Side-chain swaps in a minibinder against a lipoate–protein ligase

The starting design is a helical minibinder of 85 residues. Its target is a lipoate–protein ligase from Nitrososphaerota, possibly just one domain of the enzyme. Every structure and binding effect described here is computed, and none is measured.

Target sequence: MRRFLGGLALSAGTRKCIVYRSERGKTIRLCITVSDGKIAYATFTGDFFGEPAEEFQRLGELLVGLRVDDVDEMMRRIDSFFEKSVTWLAGASPEDFKQALRKILENL

Starting binder: MSKTEKLFAKMEKEVRAESDVKKAFEIFEKYFDEFRKLGLSKKELAELASQMSDLAWDLHKGDEELEELKLEFRDEMQPKIEKVQ

In silico complex, binder last:
Amino acid sequence: MRRFLGGLALSAGTRKCIVYRSERGKTIRLCITVSDGKIAYATFTGDFFGEPAEEFQRLGELLVGLRVDDVDEMMRRIDSFFEKSVTWLAGASPEDFKQALRKILENL
Amino acid sequence: MSKTEKLFAKMEKEVRAESDVKKAFEIFEKYFDEFRKLGLSKKELAELASQMSDLAWDLHKGDEELEELKLEFRDEMQPKIEKVQ
Repeated sequence: MRRFLGGLALSAGTRKCIVYRSERGKTIRLCITVSDGKIAYATFTGDFFGEPAEEFQRLGELLVGLRVDDVDEMMRRIDSFFEKSVTWLAGASPEDFKQALRKILENL
Repeated sequence: MSKTEKLFAKMEKEVRAESDVKKAFEIFEKYFDEFRKLGLSKKELAELASQMSDLAWDLHKGDEELEELKLEFRDEMQPKIEKVQ
């Protein structure tokens, strides 16, 4: 039997999206789905530049399975991503991604 | 002022005189091709592209097309930046 029983109601979870904007108009859009207190889905998009471009498409996957109250681990995984998987980043900083995450978690 | 700074100032003057956000991005594309000739690193070019988008935000926030144009610009410039070296 699947964890969310009935197949759908909590498979969608509670979905929320925000747009994080700095004073300079930097845009990071973050969408997450929370099911059973855990992140079931997450995606970051925005007007930042970086390589490898495909790794940024997978940034949200690093958060899947984490409890929404395990903020320290989420932040550690984001830091590790920028340290280990990113060759260069421009237009945004790792802190901008972390602030987007803080903002959406505060509004759950 | 460096050559890069002088070129940016020239671009900024043109963009500030432009009321149409689509035309502002056309100006950015034109000047980005000029910046690509200056021997800048990938990150330096990306920071310039980001500053162009910031300028568009400063001048045209509230325009319904702005966010789409910023993303289209990013998608267009990213491959050009990747080709450095």

The binder lays its third and fourth helices across a target surface made mostly of strands. Binder A46, A49, M77 and I81 gather around target F49, with target W88 alongside. Further along, binder D54, E67 and K70 form salt bridges with target K26, R21 and D47, respectively. Each trial alters the parent sequence, meaning the best design so far.

Trial 1. Binder K70, on helix 4, hydrogen-bonds to target T27 and the G25 backbone, and pairs with target D47. Does swapping K to F at position 70 weaken the interaction? Prediction: yes, greatly. The variant has no reliable placement on the target. Phenylalanine cannot make those polar bonds, and in this setting nothing seems to compensate.

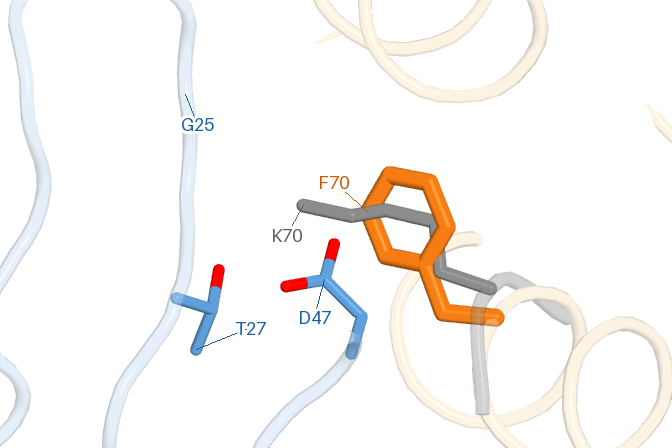
K to F at position 70, overlaid on the parent's pose near target G25, T27 and D47, with the old side chain gray, the new one orange and target residues blue. Throughout, dashed lines are the polar contacts of just the one model drawn; the description keeps to bonds found in a majority of the models.

Trial 2. Binder L71 rests against target G46 and D47. How does L to T at position 71 alter recognition of the target? Prediction: recognition worsens. Threonine makes no lasting contact, probably because it is too short to cover the flat patch at the glycine.

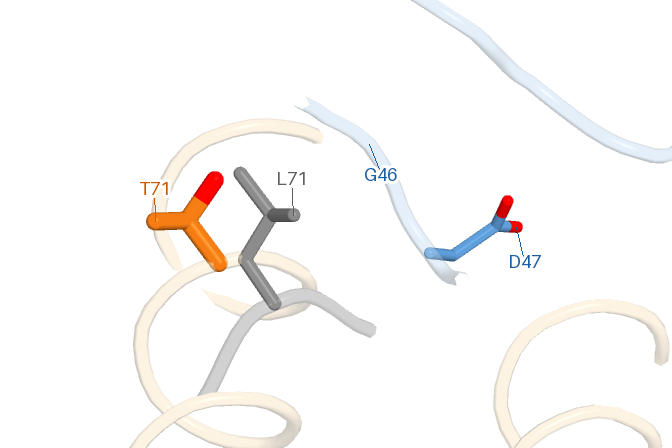
L to T at position 71, with target G46 and D47.

Trial 3. Binder A46 touches target F49 and W88, binder D54 pairs with target K26, and binder M77 touches target F49. Is binding better with A to L at position 46, D to Y at 54 and M to L at 77? Prediction: no, far worse. L46 keeps the same partners, Y54 trades the salt bridge for packing on target R24 and G25, and L77 only grazes target F49. Binder I81 also leaves that ring. Lost charge pairing and disturbed packing could both contribute.

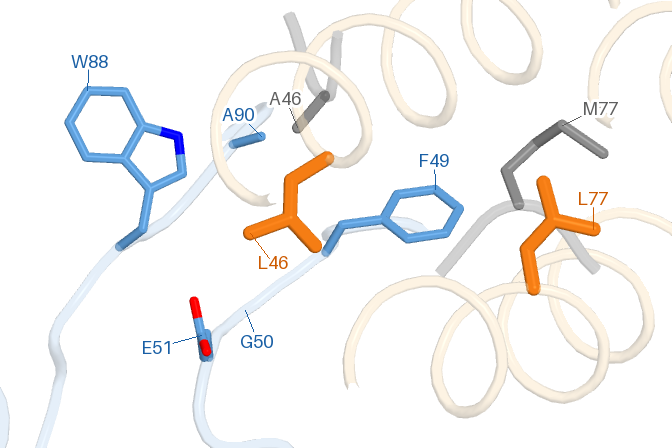
A to L at position 46 and M to L at 77, with target F49, G50, E51, W88 and A90.

Trial 4. Binder S50, on helix 3, hydrogen-bonds to target K26. Does S to V at position 50 weaken the interaction? Prediction: no, the interaction tightens. Valine nestles against target F49, A90 and G91, and filling this nonpolar hollow appears to be worth more than the hydrogen bond. V50 joins the parent sequence.

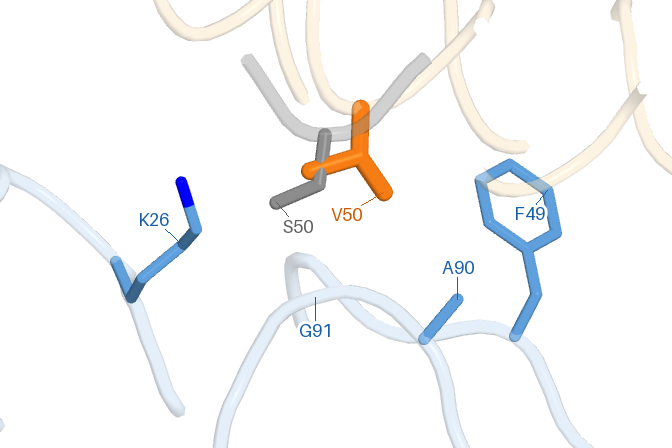
S to V at position 50, with target K26, F49, A90 and G91.

Trial 5. Binder K43 now lies on target W88, while binder K70 still bonds to target G25 and D47. How do K to L at position 43 and K to L at 70 alter recognition? Prediction: it worsens sharply. L43 only brushes target L89 and A90, and L70 scarcely reaches target D47. Each leucine gives up a contact with little in return, so either could be responsible.

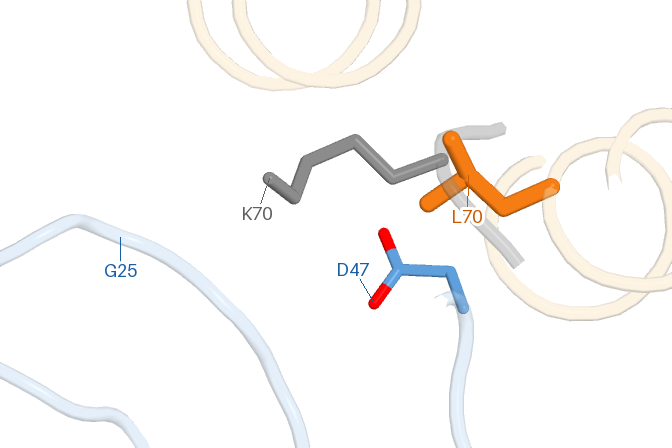
K to L at position 70, with target G25 and D47.

Trial 6. Binder K70 offers a hydrogen bond to the target G25 backbone and a positive charge to target D47. Is binding better with K to R at position 70? Prediction: no, about the same. Arginine, also long and positive, reproduces both interactions, which likely explains the tie. The parent sequence keeps lysine.

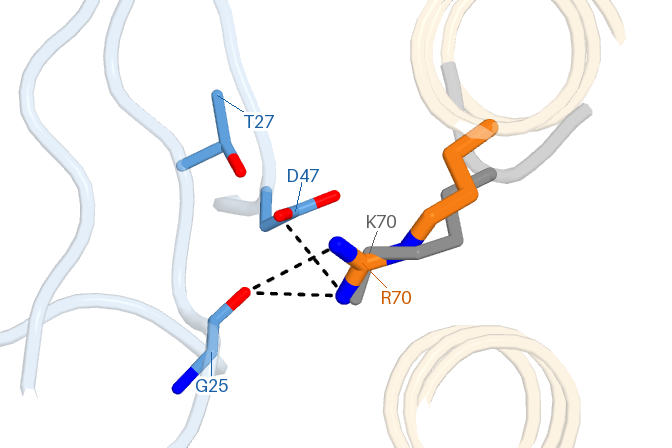
K to R at position 70, with target G25, T27 and D47.

Trial 7. Binder K70 pairs with target D47, and binder E82 sits near the like-charged target E51. Do K to H at position 70 and E to W at 82 weaken the interaction? Prediction: yes, they weaken it. H70 hydrogen-bonds to target D47 without a salt bridge. W82 spreads over target F49, G50, E51, A53 and W88, while binder K42 loses its pairing with target E51. The added packing may not repay the lost charge pairs.

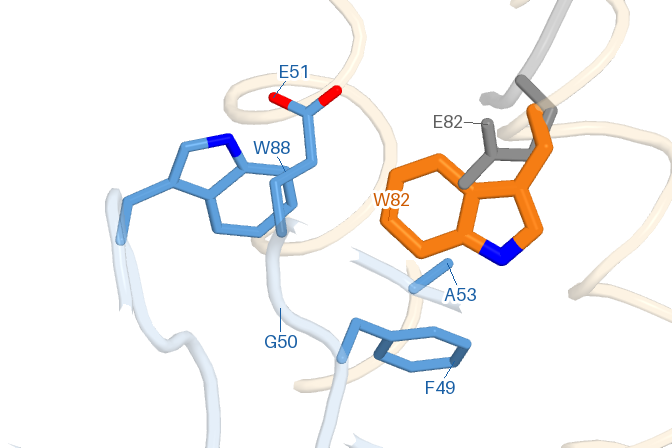
E to W at position 82, with target F49, G50, E51, A53 and W88.

Trial 8. Binder K42 pairs with target E51, binder E82 lies near that same acid, and binder V50 sits against target F49, A90 and G91. How do K to I at position 42, V to A at 50 and E to D at 82 alter recognition? Prediction: recognition worsens. I42 leans on target W88, A50 hardly fills the hollow, and D82 has no stable partner. The smaller side chain at 50 and the missing salt bridge are both plausible causes.

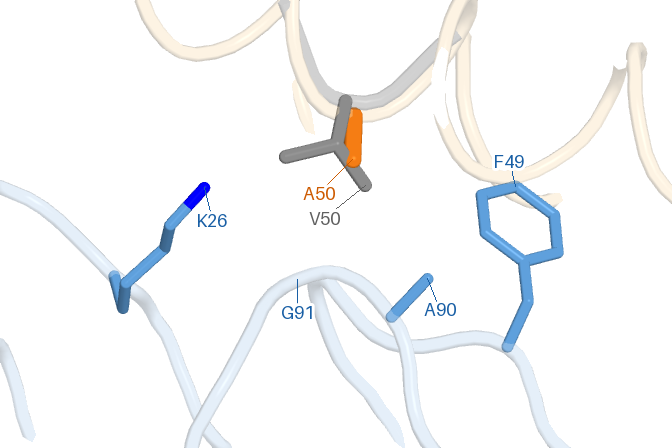
V to A at position 50, with target K26, F49, A90 and G91.

Trial 9. Binder A46, M77 and I81 all touch target F49, and A46 also meets target W88. Is binding better with A to I at position 46, M to R at 77 and I to T at 81? Prediction: no, far worse. No dependable pose emerges. Extra bulk, a charge and a hydroxyl arrive together around a nonpolar ring, and any of them might spoil the fit.

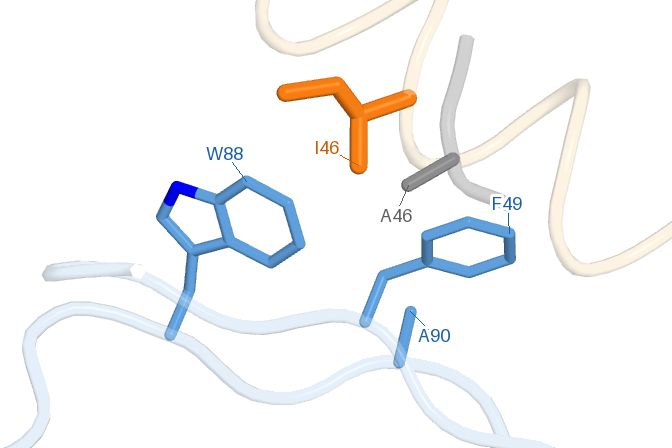
A to I at position 46, overlaid on the parent's pose, with target F49, W88 and A90.

Trial 10. Binder K43 touches target W88, binder D58 has no steady partner, and binder L71 covers target G46. Do K to L at position 43, D to N at 58 and L to K at 71 weaken the interaction? Prediction: yes, severely. The binder's placement becomes uncertain. Lysine at 71 would bring a positive charge near target R29, though its effect cannot be separated from the other swaps.

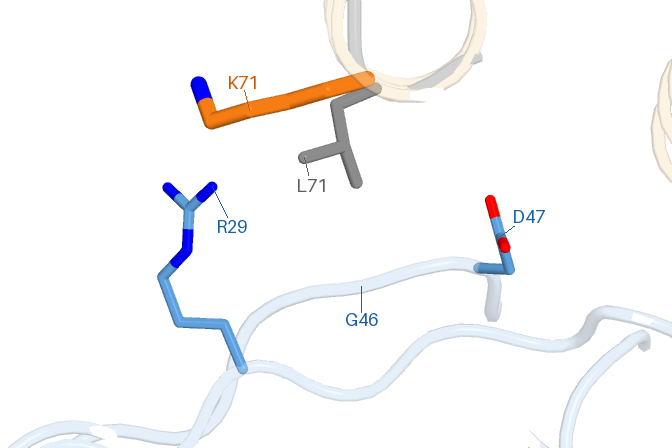
L to K at position 71, overlaid on the parent's pose, with target R29, G46 and D47.

Trial 11. Binder E68 makes no regular target contact, and binder E82 still faces target E51. How do E to H at position 68 and E to Q at 82 alter recognition? Prediction: recognition improves. Q82 hydrogen-bonds to target E51, although binder K42 loses its salt bridge there, and H68 stays clear of the target. Relief of repulsion at 82 is the likelier explanation, but this trial does not isolate it. Both swaps enter the parent sequence.

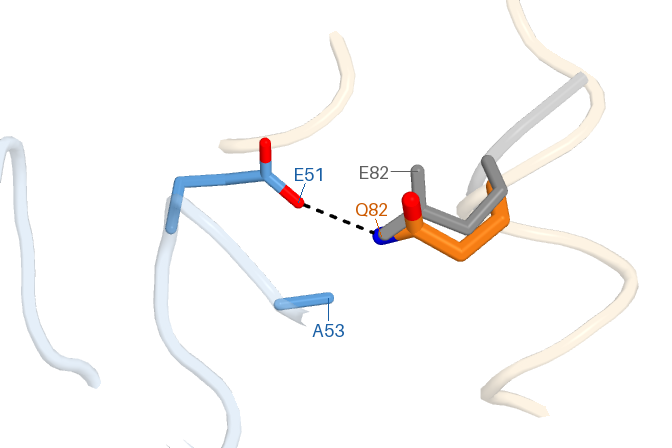
E to Q at position 82, with target E51 and A53.

Trial 12. Binder K43 lies on target W88, and binder M77 and I81 lie on target F49. Is binding better with K to L at position 43, M to L at 77 and I to V at 81? Prediction: no, much worse. The complex has no well-defined arrangement. All the replacements are nonpolar, which suggests that reach and shape matter around these rings as well as greasiness.

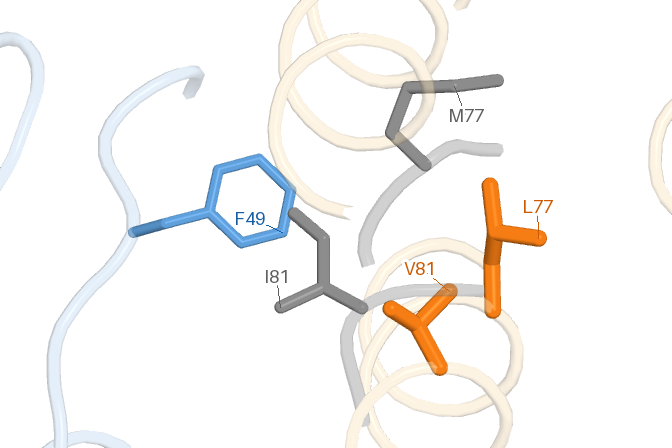
I to V at position 81 and M to L at 77, with target F49.

Trial 13. Binder S53 grazes target K26, and binder K70 pairs with target D47 while sitting near the positive K26. Do S to M at position 53 and K to F at 70 weaken the interaction? Prediction: yes, they weaken it. M53 reaches target D47 and F49, but F70 only skims target G25, T27 and D47, and binder L71 slips off T27 and D47. So loose a ring probably cannot replace the salt bridge.

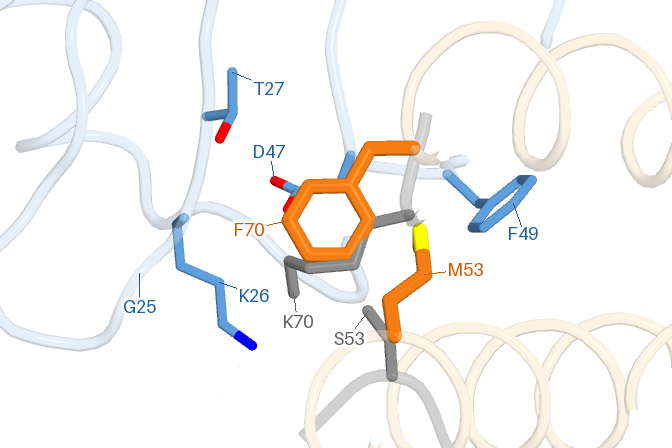
K to F at position 70 and S to M at 53, with target G25, K26, T27, D47 and F49.

Trial 14. Binder L71 touches target T27, G46 and D47, and binder Q82 hydrogen-bonds to target E51. How do L to F at position 71 and Q to E at 82 alter recognition? Prediction: it worsens greatly. F71 keeps the leucine's partners, whereas E82 again sets acid against acid. Binder K43 and A46 also lose hold of target W88 and F49, respectively. The restored repulsion is a likely contributor.

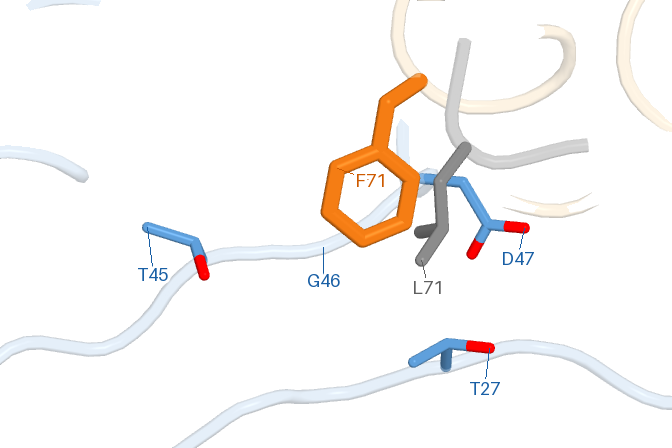
L to F at position 71, with target T27, T45, G46 and D47.

Trial 15. Binder K43 touches target W88, and binder L71 covers target T27, G46 and D47. Binder R74 hydrogen-bonds to the backbone of target G46 and F48 and lies against F49. Is binding better with K to I at position 43, L to I at 71 and R to K at 74? Prediction: no, far worse. No convincing pose remains. Lysine lacks arginine's broad hydrogen-bonding head, which may matter, but either isoleucine could also be at fault.

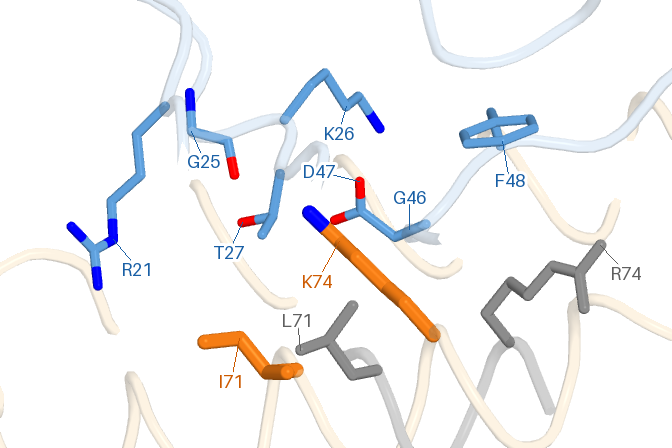
R to K at position 74 and L to I at 71, overlaid on the parent's pose, with target R21, G25, K26, T27, G46, D47 and F48.

Trial 16. Binder L71 still rests on target T27, G46 and D47. Does L to F at position 71, on its own, weaken the interaction? Prediction: no, it is essentially unaffected. The ring reaches target R29 and leaves D47, keeping T27 and G46, apparently an even trade. This points to the swap at 82 as the source of the drop in trial 14. The parent sequence stays as it is.

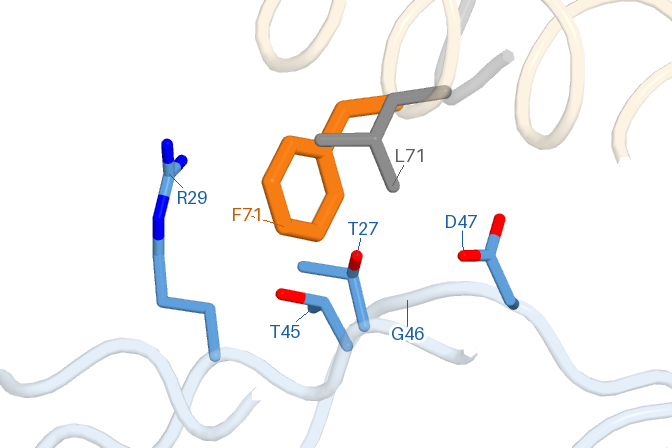
L to F at position 71, with target T27, R29, T45, G46 and D47.

Trial 17. Binder S53 is just within reach of target K26, binder K70 pairs with target D47, and binder L71 lies beside it on target T27, G46 and D47. How do S to M at position 53, K to F at 70 and L to F at 71 alter recognition? Prediction: recognition improves. M53 meets target D47 and F49, F70 settles on T27 and D47, and F71 spans V19, T27, R29, T45 and G46. Given trials 13 and 16, the swaps seem to cooperate, perhaps forming a continuous nonpolar face that outweighs the lost salt bridge. All three pass into the parent sequence.

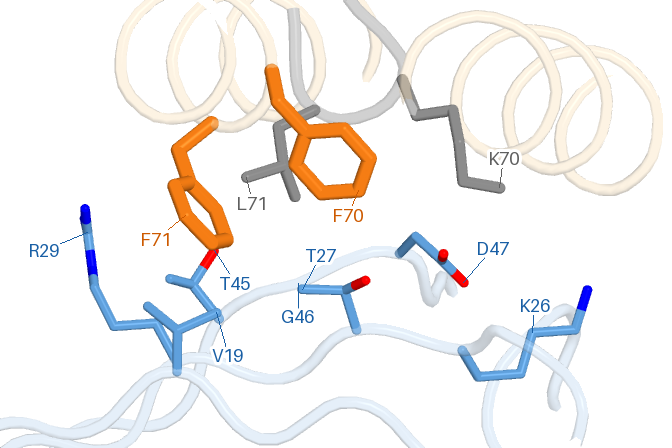
L to F at position 71 and K to F at 70, with target V19, K26, T27, R29, T45, G46 and D47.

Trial 18. Binder F71 spreads across the target strands, and binder Q78 touches target F49. Is binding better with F to D at position 71 and Q to I at 78? Prediction: no, far worse. I78 keeps the contact with target F49, but D71 only brushes target T45, and binder F70 loses its packing too. The missing ring is the probable cause, consistent with the two phenylalanines supporting each other.

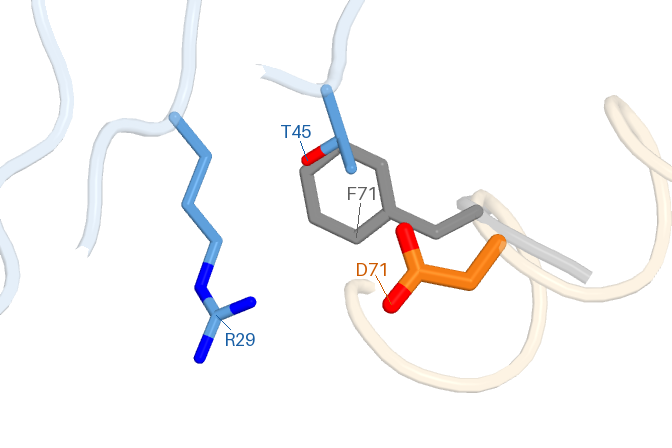
F to D at position 71, with the parent overlaid on the new pose, beside target R29 and T45.

Trial 19. Binder D54 pairs with target K26 while lying near the like-charged D47, and binder F70 rests on target T27 and D47. Do D to Y at position 54 and F to Y at 70 weaken the interaction? Prediction: yes, greatly. The binder finds no trustworthy pose. Losing the salt bridge, adding bulk or burying a hydroxyl might each be responsible.

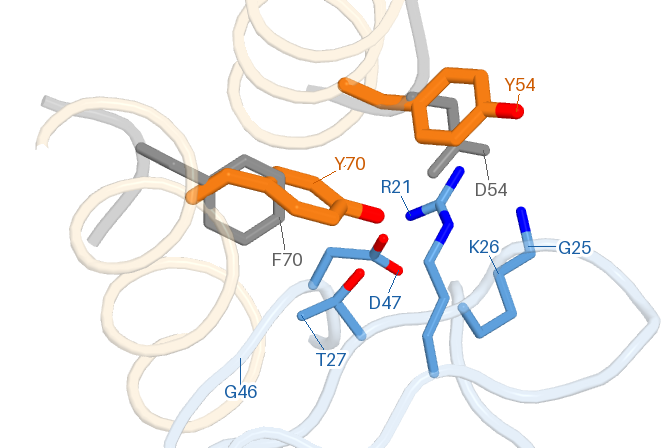
D to Y at position 54 and F to Y at 70, overlaid on the parent's pose, with target R21, G25, K26, T27, G46 and D47.

The best design overall comes from trial 17 and carries V50, M53, H68, F70, F71 and Q82. Its modelled interface is confident, and it is predicted to bind far better than the starting design.

Final binder: MSKTEKLFAKMEKEVRAESDVKKAFEIFEKYFDEFRKLGLSKKELAELAVQMMDLAWDLHKGDEELEHLFFEFRDEMQPKIQKVQ

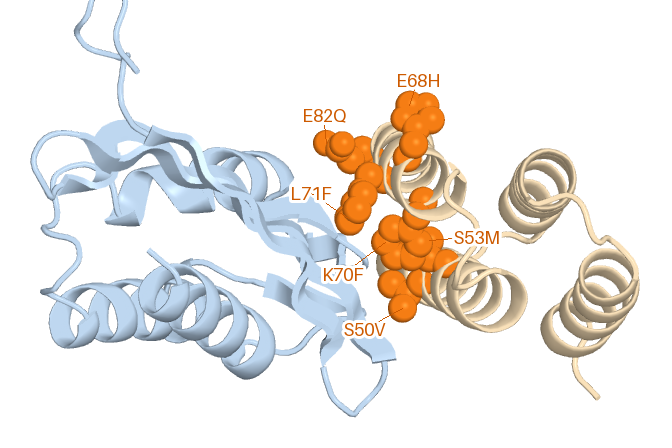
The final complex, with the target pale blue, the binder pale orange and the side chains that differ from the start as orange spheres.

The predictions favor a close nonpolar fit around target F49. That means valine at binder position 50, with A46, A49, M77 and I81 retained and K43 lying on target W88. Over the strands near target T27 and G46, they favor phenylalanines at binder positions 70 and 71 together with methionine at 53. Without that combination, position 70 does best with lysine or arginine facing target D47.

Among the polar contacts, the predictions favor neutral glutamine at binder position 82, near target E51. The best design also keeps binder R74 on the backbone of target G46 and F48, D54 paired with target K26, and K42 paired with target E51, though these were only ever changed alongside other residues.

On the same computed evidence, the things to avoid are a short or charged side chain at binder position 71, an acid at 82, removal of the charge at 70 without supporting packing, and several simultaneous changes around target F49 and W88.